# Designing a minibinder against Ech hydrogenase subunit D

The target is Ech hydrogenase subunit D from Sporobacter termitidis.

Target sequence: MQTETVETGGLYARVAVLASWGYRLVQISCTKTDSGMELTYSFEKDYEILHLRTYWTEDGTIPSIQALYWCAFIYENEIAELFGVTVADMAVDFKGQLYKTARPSPFGAGITIQEA

Starting binder: QRILTGHHRIENGILYRIFTDEDGEQLELVADYPDLEMYLVDEDGNELPDDADPRDPNVYVLARTEIDGEIIEERFRARDLNVR

A model of the two together, with the target as the first chain:
């Protein structure tokens, strides 16, 4: 398993390289930190998993990777809606209206989402 | 930290998001954005039944929605959305 930490400003370019190398996007996971969120983008090629990790703070933004991986639209809208992460330049942007929820931010502090 | 493990389910054109906590309890969210539809399709775009194997690399999701008056339609492998 390989995990590479990248600055948010370099995230898109690094994802673009992985896309050009034929990796598939496995998941985007989100974990609350003291000052914001830890985002982990998991990629797979030939049964090998690679993670890109970046840290978001409330006054920042994360670039959308939908232009590189269309399936990211679900994960990106989800993390924006459920965790309040600001994701910039989403081609598919549901503006916080993806899910039917009775309460804003239904996940309290200390929640981590993983994919099965 | 509380860990939720998630997957997706597609049924009758509707996407469901299912989270399971460490005790095995489930939370289900319904993707109910107006005009969002998601179907399992084969590589030629023919609709498959909802119980088609989403781990099969030849099973795709066709996602269609309307954003600000524009129809957006994209296809991607079902396994890339962790459909169960």
């Amino acid at each position: 398993m390989q995990t590479e930490t990248v600055e948010t400003g370099g995230l898109y370019a690094r994802v673009a390289v992985l896309a050009s190398w034929g990796y598939r996007l496995v998941q985007i996971s989100c974990t609350k930190t003291d000052s914001g969120m830890e985002l982990t983008y998991s990629f797979e090629k030939d049964y090998e998993i690679l993670h890109l990790r970046t840290y978001w703070t409330e006054d920042g933004t994360i670039p959308s990777i939908q232009a590189l991986y269309w399936c990211a639209f679900i994960y990106e809208n989800e993390i924006a809606e459920l965790f309040g992460v600001t994701v910039a330049d989403m081609a598919v942007d549901f503006k916080g209206q993806l899910y039917k929820t009775a309460r804003p931010s239904p996940f309290g502090a200390g929640i981590t989402i993983q994919e099965a | 930290q509380r860990i939720l493990t998630g997957h997706h389910r597609i049924e009758n054109g509707i996407l469901y998001r299912i989270f399971t906590d460490e005790d095995g309890e489930q939370l289900e969210l319904v993707a109910d954005y107006p005009d969002l539809e998601m179907y399992l399709v084969d590589e030629d775009g023919n609709e498959l039944p909802d119980d088609a194997d989403p781990r099969d690399p030849n099973v795709y999701v066709l996602a269609r929605t309307e954003i600000d008056g524009e129809i957006i339609e994209e296809r991607f492998r079902a396994r890339d959305l962790n459909v169960r």

All structures and outcomes here are model predictions, and none has been checked by experiment.

## 1. Q1M and L29A

Binder Q1 hydrogen-bonds to target K32 and T112, while binder L29 rests against target L82 and Y99. What follows when they become methionine and alanine?

Predicted affinity falls sharply. M1 only grazes the target, A29 no longer reaches L82, and binder R2 loses its backbone hydrogen bonds. Weaker strand pairing and thinner hydrophobic packing may both contribute.

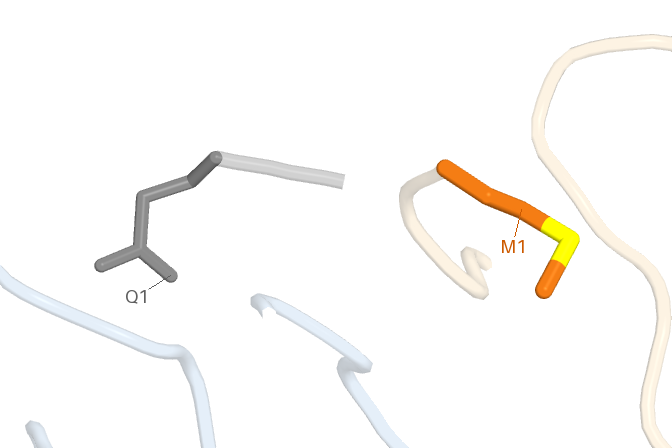
Q1M, with the old binder laid onto the new pose and no target residue near enough to draw; close-ups show old side chains in gray, new ones in orange and target residues in blue. Here and below, any dashes link polar atoms that lie close in one sampled model; the text goes by what most predictions agree on, which may be fewer bonds.

## 2. D32Y and L81Y

Binder D32 pairs its backbone with target L98 and touches K100; binder L81 lies against target I74 and Y75. Do tyrosines suit these loops?

The variant is a poorer predicted binder. Y32 keeps the old contacts, while Y81 trades Y75 for packing and a hydrogen bond with target C71. These contacts do not explain the decline.

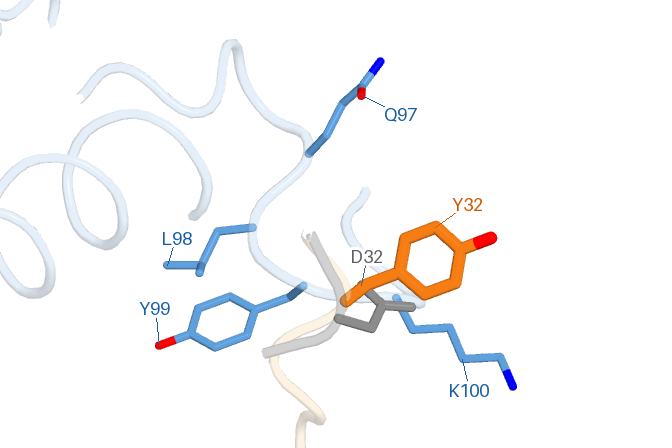
D32Y beside target Q97, L98, Y99 and K100.

## 3. Q1Y and F76S

Binder Q1 hydrogen-bonds to target K32 and T112, and binder F76 sits against target W70, C71 and F73. What happens with tyrosine and serine there?

The predicted loss is large, and no reliable complex emerges. Serine probably leaves the aromatic patch uncovered, though Y1 may share responsibility.

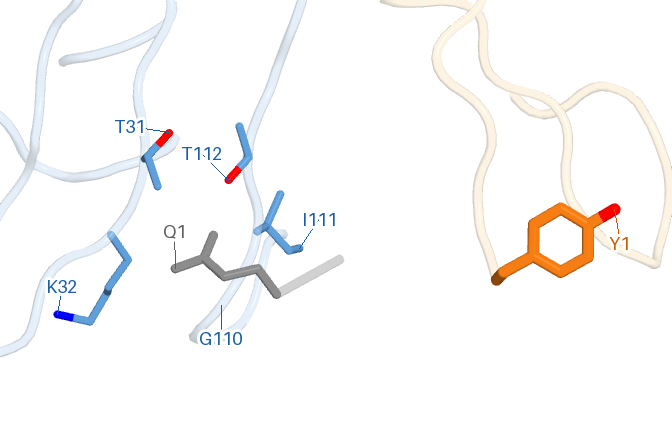
Q1Y laid onto the parent's pose, near target T31, K32 and T112.

## 4. L27R and Y33L

Binder L27 touches target F107, and binder Y33 touches target F94 and Q97. How do arginine and leucine fare instead?

They are predicted to diminish binding greatly, leaving the binder's placement uncertain. A charge beside F107 and a missing ring beside F94 are both plausible costs.

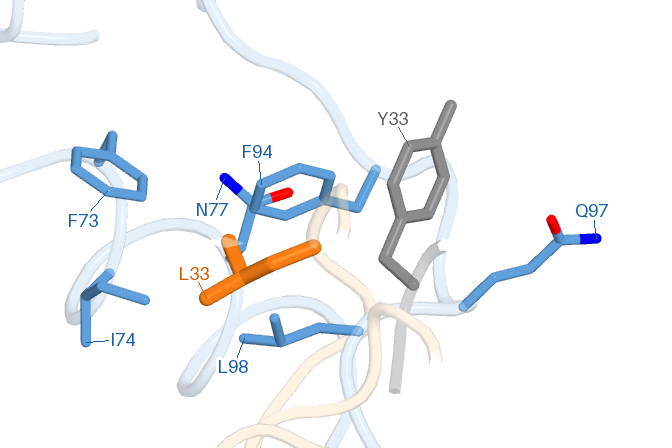
Y33L laid onto the parent's pose, near target F94, Q97 and L98.

## 5. F19I and E74Y

Binder F19 nestles among target L82, F107 and I113, while binder E74 leans on target W70. What comes of removing one ring and adding another?

This is a much poorer predicted binder, with no dependable pose. Isoleucine may fill the hydrophobic site less well, but the tyrosine's effect cannot be separated.

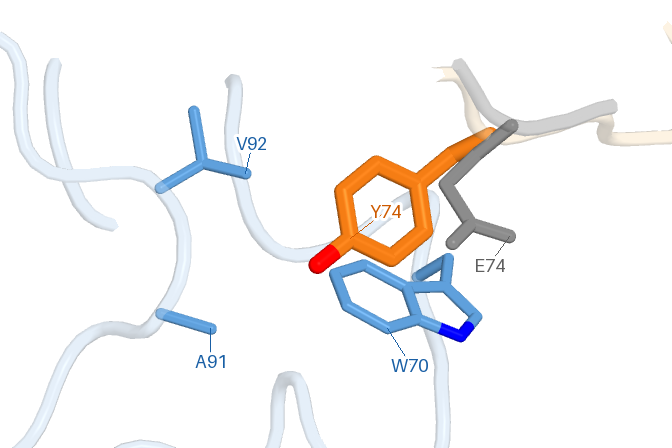
E74Y laid onto the parent's pose, near target W70, A91 and V92.

## 6. R17E and F19L

Binder R17 forms salt bridges with target E78 and E115 and touches Y99; binder F19 contacts target L82, F107 and I113. How does a charge reversal fare alongside a smaller side chain?

Predicted affinity falls. E17 hydrogen-bonds to Y99 but brings negative charge close to E78, and L19 loses L82. Repulsion and looser packing are the likely causes.

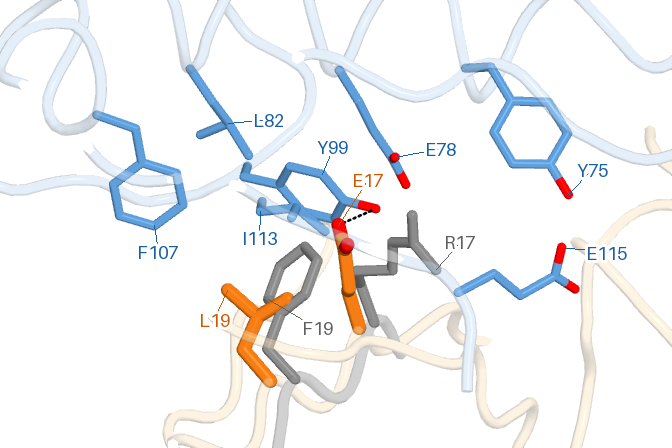
R17E and F19L among target E78, L82, Y99, F107, I113 and E115.

## 7. D32Y and L36A

Binder D32 meets target L98 and K100, and binder L36 rests on target F94. What does Y32 do when partnered with alanine at 36?

The result is a large predicted loss without a trustworthy pose. Y32 allowed a defined complex in variant 2, so suspicion falls on reduced cover for F94, although neither substitution is tested alone.

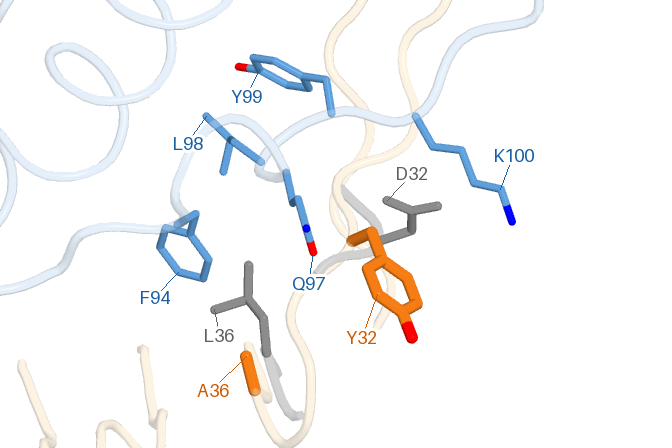
D32Y and L36A near target F94, L98 and K100.

## 8. L4Q and R79K

Binder L4 touches target F107 and I111 and pairs its backbone with T112 and Q114. Binder R79 lies near the like-charged target R24. What do glutamine and lysine change?

Predicted affinity drops steeply. The binder shifts, Q4 makes no lasting contact, and binder Q1 and R2 lose hydrogen bonds. K79 still sits by R24, which suggests that polar Q4 unsettles the first strand.

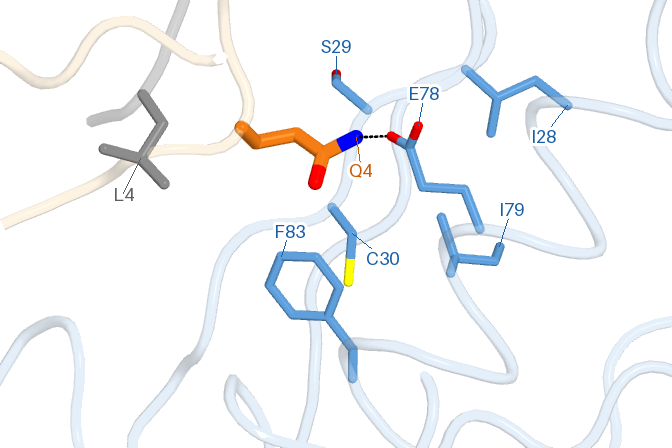
L4Q, with the old binder laid onto the new pose, near target I28, S29, C30 and E78.

## 9. I3T and A63M

Binder I3 touches target Q114, and binder A63 touches target F73. What is the effect of a more polar residue at 3 and a longer one at 63?

The pair is predicted to boost binding, and this variant becomes the parent sequence. Both residues keep their partners, and binder L81 now also reaches target C71. Methionine may cover F73 more fully, and threonine may suit the polar Q114, but the credit cannot be divided.

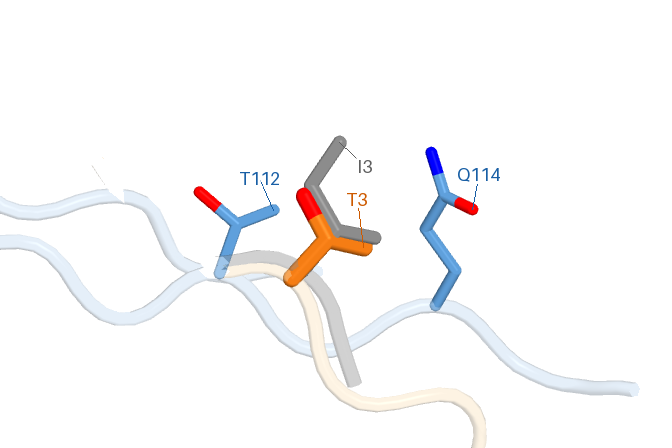
I3T beside target T112 and Q114.

## 10. D32A and N82D

Binder D32 contacts target L98 and K100, while binder N82 hydrogen-bonds to target E115. How does moving a negative charge from 32 to 82 play out?

It brings a predicted loss. A32 keeps the backbone bond to L98 but loses K100, and D82 replaces a hydrogen bond with likely repulsion from E115.

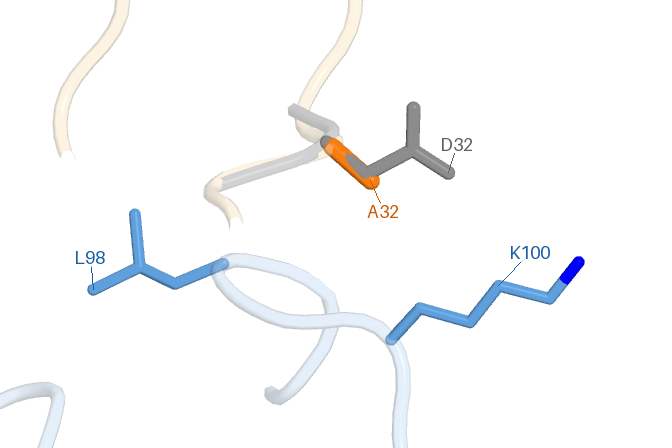
D32A beside target L98 and K100.

## 11. V30A and Y33L

Binder V30 pairs its backbone with target K100, and binder Y33 lies against target F94 and Q97. What happens when both shrink?

Predicted affinity falls a long way. L33 touches F94 and L98, but the backbone bonds from binder positions 30 and 32 disappear. This stretch seems to slip out of alignment with the target.

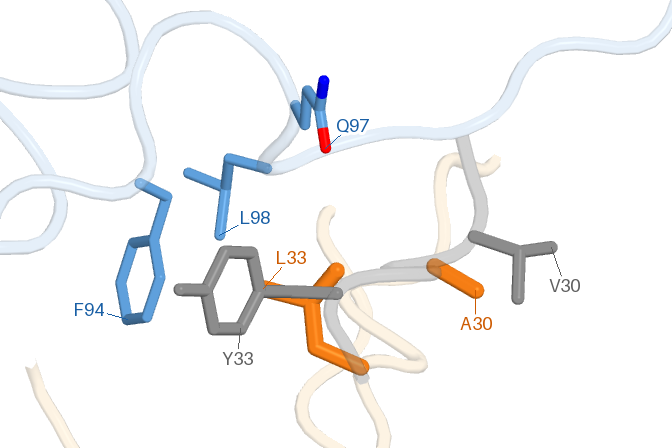
Y33L and V30A near target F94, Q97 and L98.

## 12. F19A and L81E

Binder F19 contacts target L82, F107 and I113, and binder L81 contacts target C71 and I74. How do alanine and glutamate compare?

They make a far poorer predicted binder that cannot be placed with confidence. Alanine probably leaves a cavity, while glutamate would bring charge against a nonpolar surface.

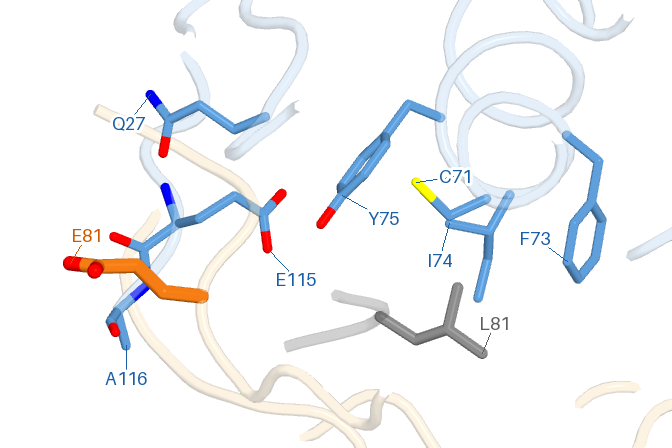
L81E laid onto the parent's pose, near target C71, F73, I74 and Y75.

## 13. L4M and R17L

Binder L4 touches target F107 and I111, and binder R17 bridges target E78 and E115. What if methionine and leucine take over?

A large predicted loss follows, with no convincing pose. Leucine cannot form salt bridges, and flexible methionine may anchor the first strand less well.

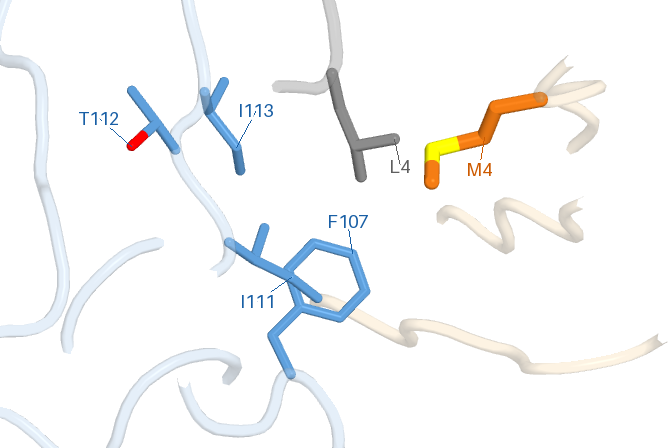
L4M laid onto the parent's pose, near target F107, I111, T112 and I113.

## 14. R17K and D80E

Binder R17 forms salt bridges with target E78 and E115. Binder D80 forms one with target R24 and touches C71. Does side-chain shape matter when the charges stay the same?

Predicted affinity rises, and this variant is the new parent sequence. K17 keeps the E78 bridge and Y99 contact but gives up E115. E80 leaves R24, stays on C71 and hydrogen-bonds to target Y75 through its backbone. Binder H8 gains a hydrogen bond to E78, and binder L15 reaches Y99. A closer fit around those two target residues may outweigh the lost bridges.

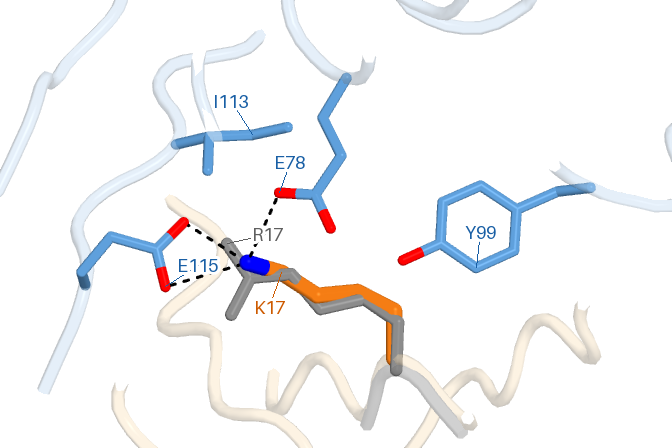
R17K among target E78, Y99, I113 and E115.

## 15. K17S and D32S

Binder K17 contacts target E78 and Y99, and binder D32 contacts target L98 and K100. What do two serines offer?

They are predicted to diminish binding severely. S32 keeps the old contacts, and S17 hydrogen-bonds to E78 and Y99, but the salt bridge is gone. Binder L15 loses its packing and V30 its backbone bond. Short, neutral side chains apparently cannot replace the charged pair.

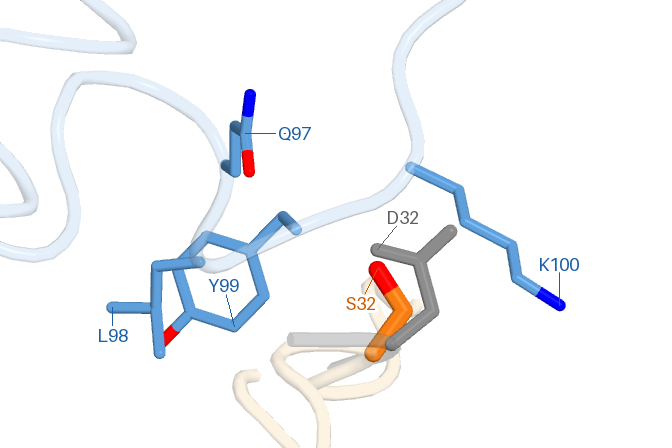
D32S beside target Q97, L98, Y99 and K100.

## 16. A31L and L36V

Binder A31 sits against target Y99, and binder L36 against target F94. What results from enlarging one and shortening the other?

Predicted affinity plunges, and the pose becomes unreliable. Leucine may crowd Y99, and valine may fall short of F94.

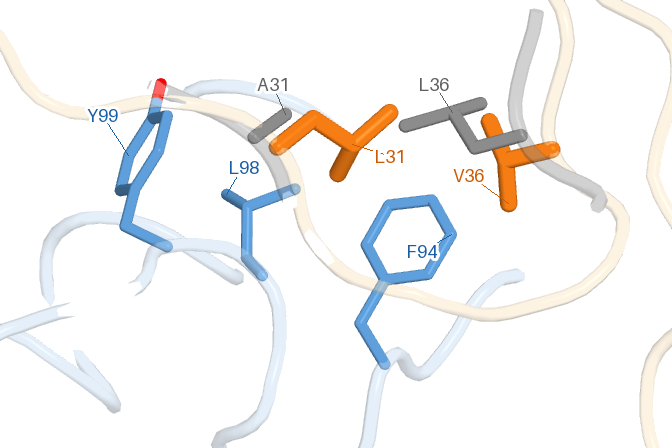
A31L and L36V near target F94, L98 and Y99.

## 17. K17F and F19Y

Binder K17 pairs with target E78, beside the site where binder F19 meets target L82, F107 and I113. How do phenylalanine and tyrosine fit here?

The variant is a much poorer predicted binder. F17 lies against target L98 and Y99, while Y19 hydrogen-bonds to E78 and loses I113. Binder L15 and A31 lose Y99. The new hydrogen bond probably cannot repay the missing salt bridge and packing.

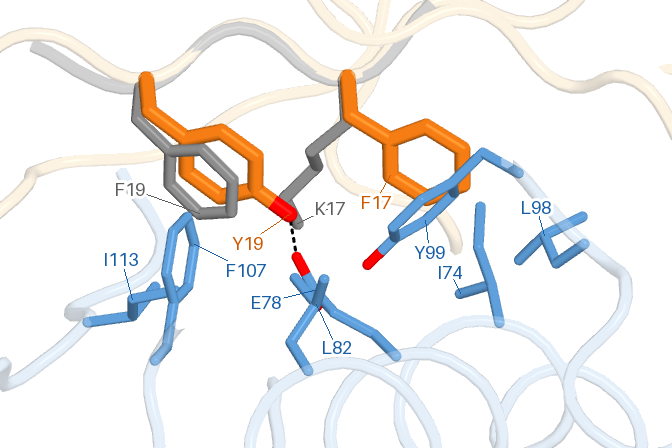
F19Y and K17F among target E78, L82, L98, Y99, F107 and I113.

## 18. A31P and N82L

Binder A31 touches target Y99, while binder N82 now only brushes target Y75, E115 and A116. What do proline and leucine bring?

The outcome is a heavy predicted loss. P31 makes only glancing contact, leucine at 82 makes none that persists, and binder L15, F76 and L81 each lose a partner. Proline's rigid backbone may distort the loop.

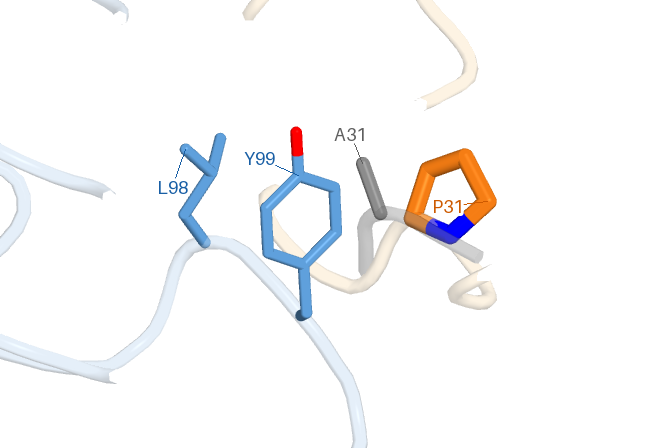
A31P beside target L98 and Y99.

## 19. T65H and E74R

Binder T65 grazes target F94, and binder E74 leans on target W70. What changes with histidine and arginine?

Predicted affinity declines. H65 adds little contact and R74 stays on W70, but binder I67 loses F94 and binder D68 loses its salt bridge with target K95. The cost may come indirectly, through that loop.

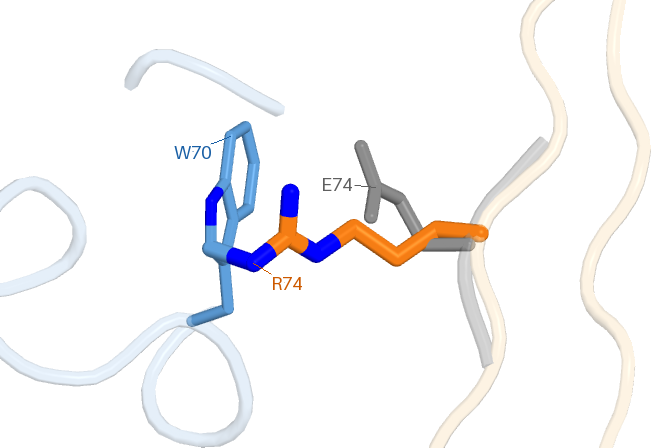
E74R beside target W70.

## What this target wants from a binder

The best design is variant 14, which carries I3T, A63M, R17K and D80E and is a far better predicted binder than the starting sequence.

Final binder: QRTLTGHHRIENGILYKIFTDEDGEQLELVADYPDLEMYLVDEDGNELPDDADPRDPNVYVLMRTEIDGEIIEERFRARELNVR

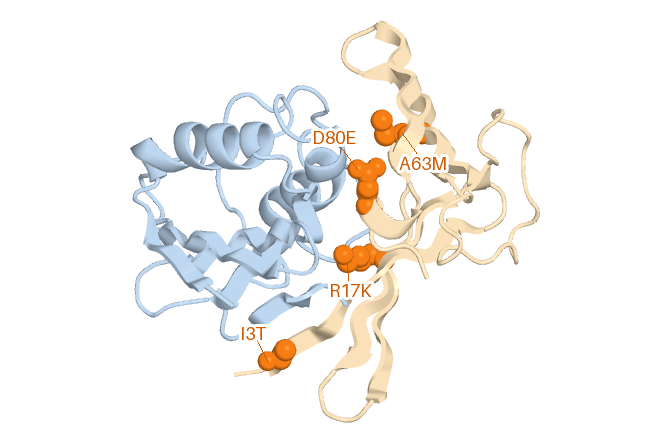
The final complex, with the target in pale blue, the binder in pale orange and side chains that differ from the start as orange spheres.

Substitutions always came in pairs, so preferences at single positions are inferences. The predictions favor keeping two stretches of backbone pairing: binder R2, L4 and G6 with target G110, T112 and Q114, and binder V30 and D32 with target K100 and L98.

They also favor well-fitted hydrophobic side chains. Binder F19 and L29 cover target L82, a small A31 adjoins target Y99, and binder Y33 and L36 cover target F94. Binder M63, F76 and L81 gather around target F73. Among the polar positions, the favored binder has lysine at 17 facing target E78, aspartate at 32 beside target K100, and glutamate at 80.

The predictions argue against neutral or acidic residues at binder position 17, an acid near target E115, bulk or proline at 31, and shrinking the hydrophobic anchors or making them polar.